# A nanobody against a ribonuclease P protein

The binder covered a surface made of several β-strands, the end of a helix and the C-terminal tail, where arginine and lysine side chains lay among small hydrophobic residues and accessible backbone. This surface belonged to the ribonuclease P protein component of Candidatus Hydrogenedentes, and the binder was a nanobody (VHH). All complexes described here were modeled, and all binding outcomes were predicted from them rather than measured.

Target sequence: MTETLRRAVPSPLGFPRSARITRPSDFKRVFEQGRKTVGGNFICYAARGEEGEGSRLGFAVSRKTGNAVARNRTKRRLREYFRLHRAQFLPDTLVVVVARPGCSALSAAECAQELESLFRRGGLLRG

Starting nanobody: QVQLVETGGGLVQAGGSLRLSCATSGFTFKDYGMGWYRQAPGKERELVASINIFGDTKYADSVKGRFTISRDNAKNTISLEMNSLKPDDTAVYYCNILGKDPKGAPNWGQGTQVTVSS

Computed backbone of the complex, before any changes:
Amino acid sequence: MTETLRRAVPSPLGFPRSARITRPSDFKRVFEQGRKTVGGNFICYAARGEEGEGSRLGFAVSRKTGNAVARNRTKRRLREYFRLHRAQFLPDTLVVVVARPGCSALSAAECAQELESLFRRGGLLRG
Amino acid sequence: QVQLVETGGGLVQAGGSLRLSCATSGFTFKDYGMGWYRQAPGKERELVASINIFGDTKYADSVKGRFTISRDNAKNTISLEMNSLKPDDTAVYYCNILGKDPKGAPNWGQGTQVTVSS
């Protein structure tokens, strides 16, 4: 008897599409005009967004970081971090996280710790 | 190697002013948030002022309205203007990057002593 798979539903209050960077022009602006902070397994690019738009978050996980399973795991960890911590980011800020090769070797806790350290070094978090 | 050199401390009477400076090298200064910390005898080091990569500032409640942090990305320096100094401001003052990153976090510098007499 096949049990219905329980699908994780993205939290619309946690990390909705409106809080995501989706347009190529926004990615281009952040990469070209933003400030770069390099960590061990991630790079953070951050730029001022439009006033009143709130923080918008995105990521880039290329094929260089692993196979499809590893890349999807990295993407889930980034989305989970954003879902849990989006309210802590400064308002009106665009943030793009670029995953580096080797990031899939991190545990979930190590990943969260590296991301937090990276954002705090830029002064991008409220607390 | 990251280096941080604090200057500008000294002895000053309560109500007086001092300006601290921090010269940095060994990292891409403009891409890091920076902070001023202080440590009084027998106490833990505490962050008193910070300035992020965009220039936004934050202050501890104990210094808000009296201290002003600024940065100069062309000279790779940060400064702390300290006004209306109180004896409770007596401490060794240090600068450093914000956050913790074992790979990129610098060691602390020597600091600069600020002594505020009543």
């Amino acid at each position: 008897m096949t049990e219905t798979l329980r699908r994780a539903v993205p939290s619309p209050l946690g990390f909705p599409r409106s809080a995501r960077i989706t347009r190529p022009s926004d990615f281009k602006r952040v990469f070209e005009q933003g400030r770069k902070t390099v960590g061990g397994n991630f790079i953070c690019y951050a730029a001022r967004g439009e006033e009143g738009e709130g923080s918008r978050l995105g990521f880039a996980v290329s094929r260089k970081t692993g196979n499809a399973v590893a890349r999807n795991r990295t993407k889930r960890r980034l989305r989970e971090y954003f879902r849990l911590h989006r309210a802590q980011f400064l308002p009106d800020t665009l943030v793009v996280v670029v995953a580096r090769p080797g990031c899939s070797a991190l545990s979930a806790a190590e990943c969260a710790q590296e991301l937090e350290s990276l954002f705090r070094r830029g002064g991008l978090l409220r607390g | 190697q990251v280096q941080l050199v604090e200057t500008g401390g000294g002895l000053v009477q309560a109500g007086g002013s001092l300006r601290l400076s921090c010269a940095t090298s060994g990292f891409t200064f403009k891409d890091y948030g920076m902070g001023w910390y202080r440590q009084a005898p027998g106490k833990e080091r505490e962050l008193v002022a910070s300035i992020n990569i965009f220039g936004d500032t934050k202050y501890a409640d104990s210094v808000k309205g009296r201290f002003t942090i600024s940065r100069d990305n062309a000279k790779n320096t940060i400064s702390l203007e300290m006004n209306s100094l109180k004896p409770d401001d007596t401490a060794v003052y240090y600068c450093n990057i914000l956050g913790k990153d074992p790979k990129g976090a610098p060691n602390w510098g020597q600091g600069t002593q600020v002594t505020v007499s009543s």

Numbering ran sequentially along each chain, with no antibody scheme. In the starting model, the binder's CDR1 reached from target strand residues K36 and T37 to R121 in the helix. CDR2 lay across the strands and tail, where binder D56 formed a salt bridge with target R48 and binder K58 hydrogen-bonded to the backbone of target L125 and R126. Each mutant was made from, and compared with, the best design so far, called the working design.

## The helix end and the neighboring strands

G33P, in CDR1, was strongly disfavored by the calculation. The glycine had made a backbone-to-backbone hydrogen bond with target R121, whereas the proline mutant could not be placed reliably on the target. Proline lacks an amide hydrogen and restricts the backbone, either of which could have upset this close approach.

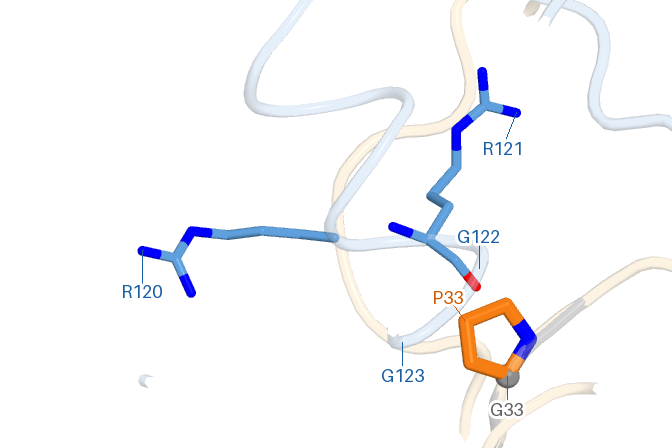
G33P, laid onto the earlier design's pose, with the old side chain in gray, the new one in orange and target R120, R121, G122 and G123 in blue. Dashes in these pictures mark polar contacts in a single prediction; only those that persist from model to model count as bonds in the text.

F54L, in CDR2, was predicted to be advantageous and entered the working design. Phenylalanine had rested against target A46, A47, R48, T93 and L124. Leucine kept the two alanines, added target R35 and hydrogen-bonded to R48 through its own backbone. A smaller hydrophobic side chain may have let the loop settle better against the strands, even without reaching T93 and L124.

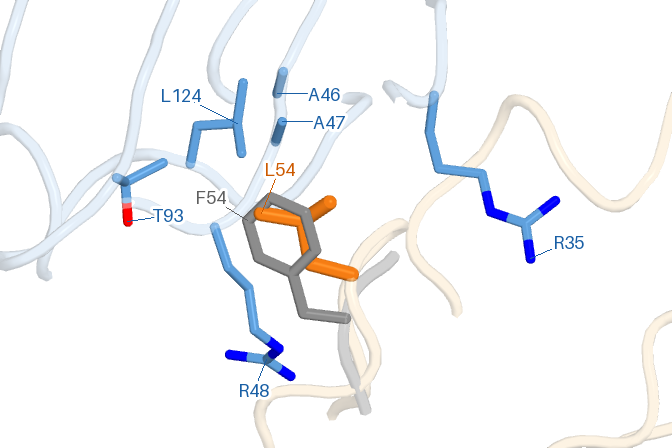
F54L beside target R35, A46, A47, R48, T93 and L124.

The calculation strongly disfavored N52S, also in CDR2. Asparagine had both touched target G123 and hydrogen-bonded to its backbone, while serine kept the contact but lost the bond. Its hydroxyl probably lacked the reach of the asparagine amide.

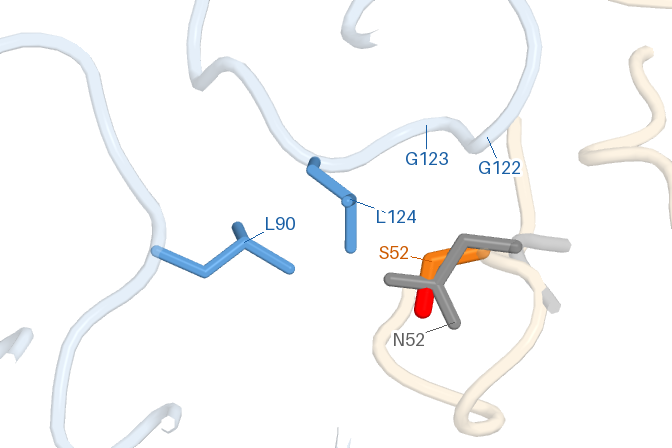
N52S with target L90, G122, G123 and L124.

In CDR3, L98F was predicted to be severely damaging. Leucine had only grazed target R120, R121 and G123, yet with phenylalanine no dependable binding arrangement emerged. Light contact did not necessarily mean spare room, and the rigid ring may have crowded the helix end or the binder's own loops.

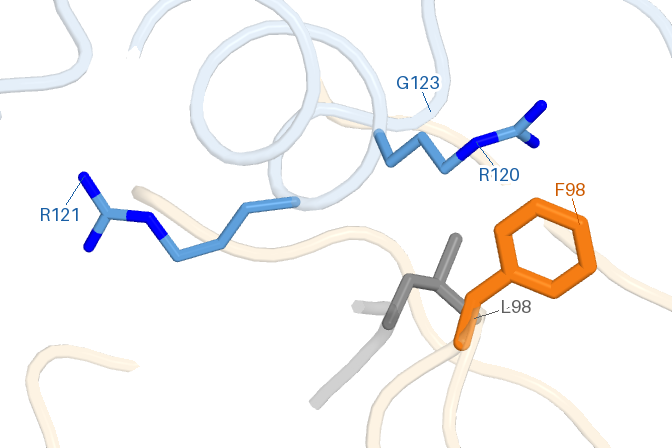
L98F near target R120, R121 and G123.

## The CDR1 and CDR3 flanks

D31W, in CDR1, was predicted to be tolerated, with no clear gain, so the working design kept aspartate. Both residues lay against target K36 and used their backbone to hydrogen-bond with target T37. Tryptophan also covered target T37 and V38, and binder I53 picked up a contact with K36. The added packing may have been offset by the cost of accommodating a large ring.

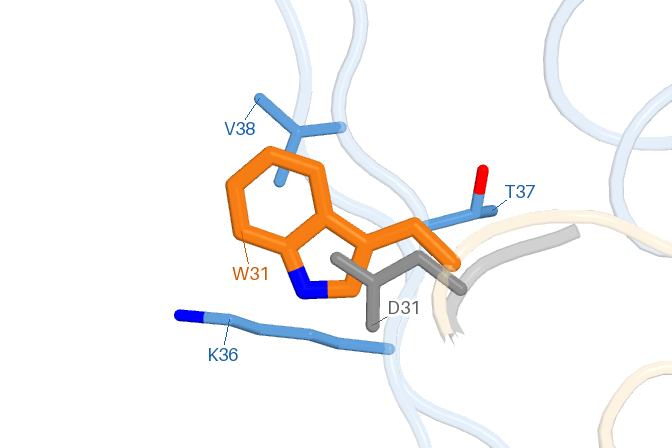
D31W along target K36, T37 and V38.

The CDR3 mutation K100Q was disfavored by the calculation. The lysine's backbone had hydrogen-bonded to target S117, while glutamine had no persistent contact with the target. Because the lost bond came from the main chain, the side chain presumably acted indirectly, perhaps by influencing how the loop sat.

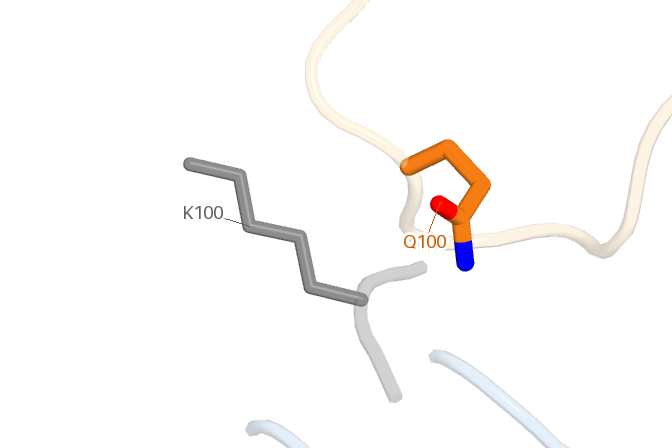
K100Q, with the old binder laid onto the new pose and no target residue near enough to be drawn.

The calculation favored D31Q, which joined F54L in the working design. Glutamine made the same contacts as aspartate, resting on target K36 and keeping the backbone hydrogen bond to target T37, so the contacts did not explain the gain. Removing the negative charge seemed an incomplete explanation too, since uncharged tryptophan had brought no benefit.

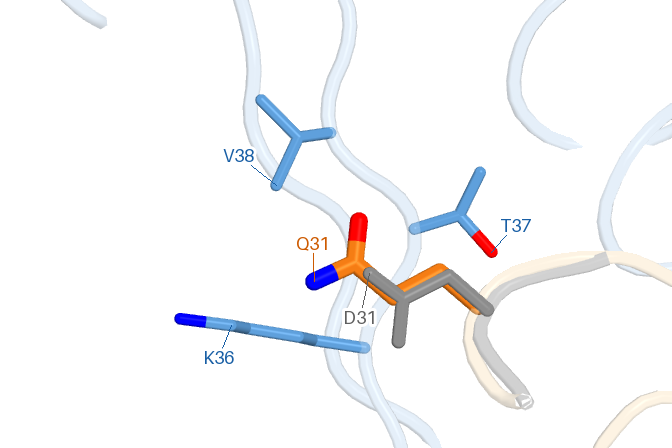
D31Q alongside target K36, T37 and V38.

K30E, a charge reversal in CDR1, was predicted to be advantageous and was carried forward. The lysine had been near the like-charged target R35 in the starting model, although it had no stable target contact in the working design. Glutamate only brushed target K36, and binder Q31 gained a hydrogen bond to the backbone of target V38. No salt bridge appeared, but an acidic residue plausibly suited this positively charged stretch better than a basic one.

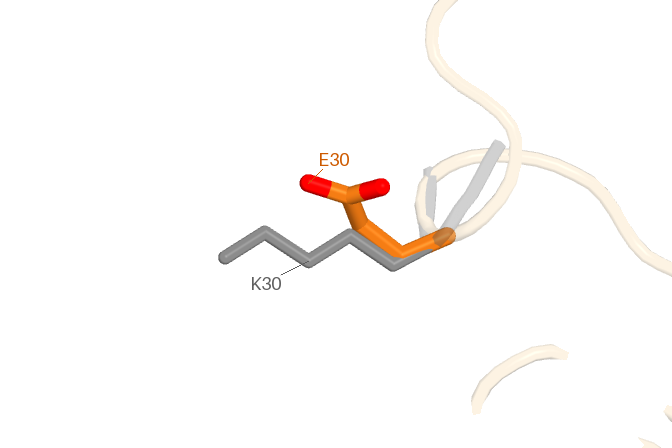
K30E, with no target residue close enough to appear.

## The strand face and the adjoining helix

Restoring phenylalanine in CDR2 with L54F was strongly disfavored. The ring kept leucine's contacts with target R35, A46 and A47 and the backbone hydrogen bond to R48, and it added packing against target R48, T93 and L124. Binder I53 also reached L124, while binder Q31 lost its bond to target V38. The broader contact may have come at the price of a poorer fit for the surrounding loops.

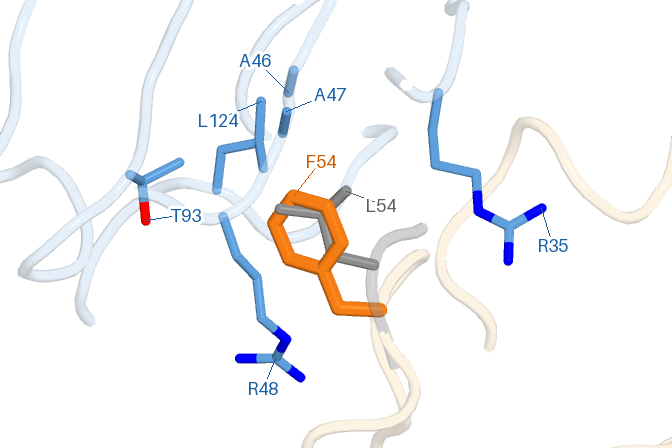
L54F among target R35, A46, A47, R48, T93 and L124.

Y32A, in CDR1, was favored by the calculation and became part of the working design. Tyrosine had leaned on target R121, which alanine scarcely reached, and I97 in the binder's CDR3 now packed against that arginine. Removing the ring may have let CDR3 and the helix end fit together more closely. Binder Q31 lost its hydrogen bond to target V38 here as well, which suggested that this bond was dispensable.

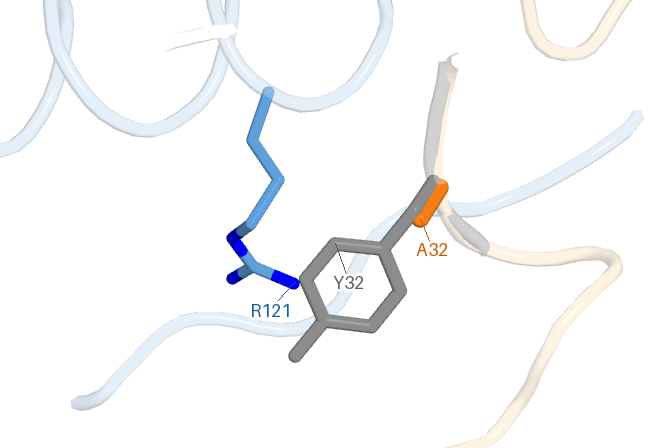
Y32A next to target R121.

For I53N, in CDR2, the prediction was severe damage. Isoleucine had packed against target R35 and G122, with a backbone-to-backbone hydrogen bond to G122. Asparagine retained these contacts and added hydrogen bonds to target R35 and T37. Binder Q31 also gained packing on T37 and recovered its bond to target V38. The contacts alone did not account for the result, but partly burying a polar amide may have cost more in lost hydration than the new bonds repaid.

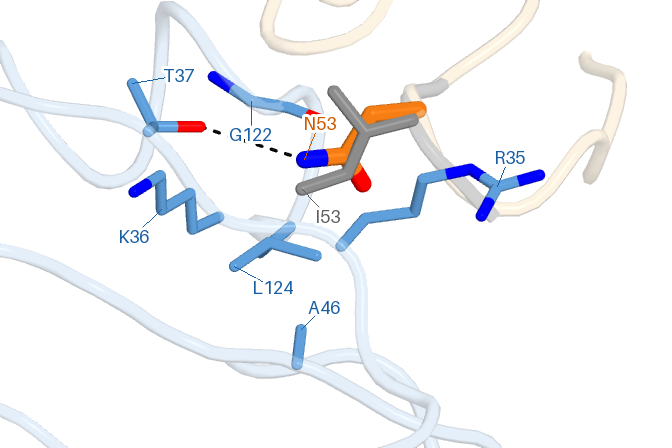
I53N with target R35, K36, T37, A46, G122 and L124.

## CDR1 and CDR2 across the site

G33E was predicted to be highly damaging. Glycine's main-chain hydrogen bond with target R121 gave way to a complex that could not be modeled with confidence, despite the nearby arginines that might have attracted glutamate. Unlike proline, glutamate has an amide hydrogen, so the shared difficulty was more likely limited space or a backbone shape suited to glycine.

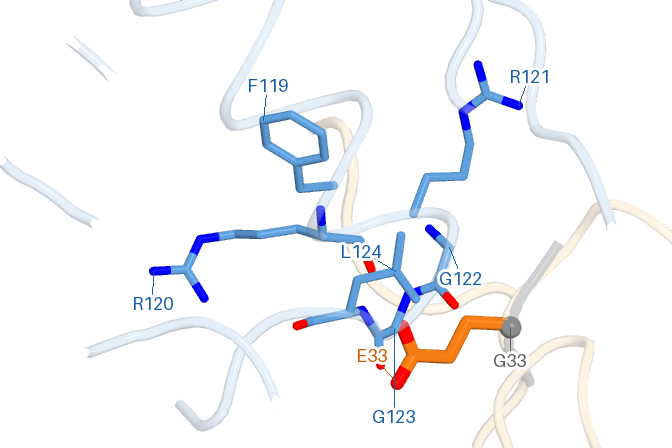
G33E, laid onto the earlier design's pose, with target residues F119 through L124.

L54F, tried again with alanine now at binder position 32, was once more strongly disfavored. Phenylalanine again added target R48, T93 and L124 to leucine's packing partners, and binder I53 again touched L124. This time there was no bond between binder Q31 and target V38 to lose, which pointed toward the ring's bulk or shape as the cause in both backgrounds.

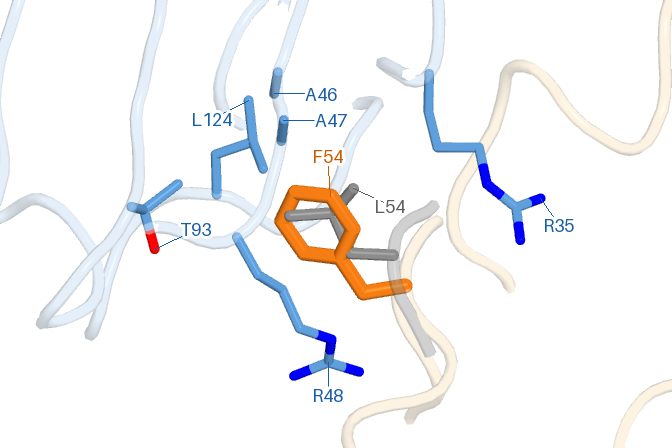
L54F against target R35, A46, A47, R48, T93 and L124.

The calculation disfavored the CDR1 reversion Q31D, and glutamine stayed. Contact with target K36 and the backbone hydrogen bond to target T37 were unchanged. The preference for glutamine thus held after both neighboring binder residues had changed, though the contacts still gave no reason for it.

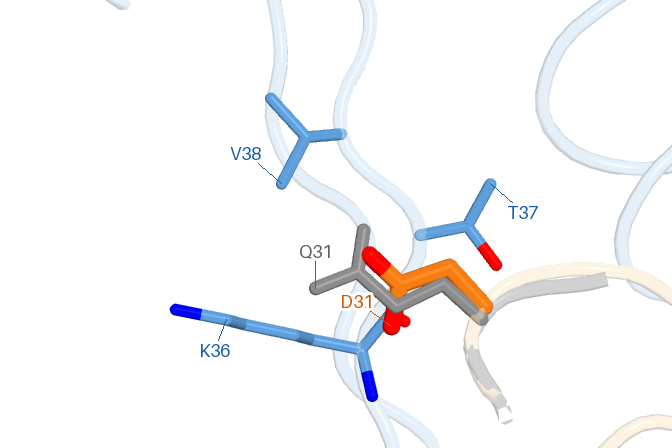
Q31D beside target K36, T37 and V38.

G33W was heavily disfavored by the calculation. Where glycine had hydrogen-bonded to the backbone of target R121, tryptophan left the binder without a trustworthy placement. Cyclic, acidic and aromatic replacements had all behaved alike, consistent with a position that needed glycine's small size or conformational freedom.

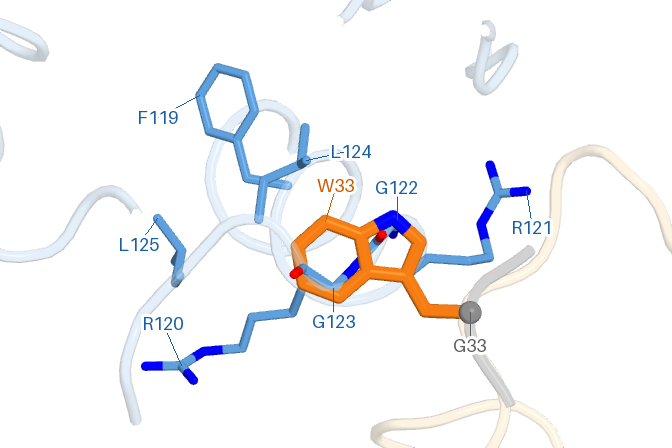
G33W, laid onto the earlier design's pose, with target residues F119 through L125.

## The whole interface

The best design carried K30E, D31Q, Y32A and F54L. The calculation strongly favored it over the starting nanobody, and its interface was predicted with confidence.

Final nanobody: QVQLVETGGGLVQAGGSLRLSCATSGFTFEQAGMGWYRQAPGKERELVASINILGDTKYADSVKGRFTISRDNAKNTISLEMNSLKPDDTAVYYCNILGKDPKGAPNWGQGTQVTVSS

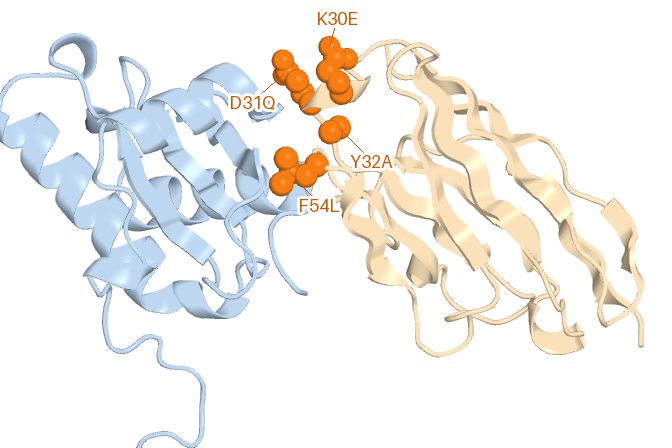
The whole final complex, with the target in pale blue, the binder in pale orange and the side chains that differ from the start as orange spheres.

The predictions favored a binder that fitted closely against the target's backbone at the helix end and tail. That meant glycine at binder position 33 opposite target R121, asparagine at 52 bonding to target G123, and hydrophobic isoleucine at 53 against target R35 and G122. On the strands, they preferred leucine to phenylalanine at binder position 54, glutamine to aspartate at 31, and glutamate to lysine at 30. A small residue was favored at 32, with binder I97 packing against target R121. Binder D56 and K58 kept their salt bridge and hydrogen bonds, although neither they nor I97 were varied.

The predictions argued against replacing binder G33, shortening N52 to serine, making position 53 polar, placing phenylalanine at 54 or 98, and exchanging K100 for glutamine. On this surface they favored side chains of suitable size and polarity over those that simply added contacts.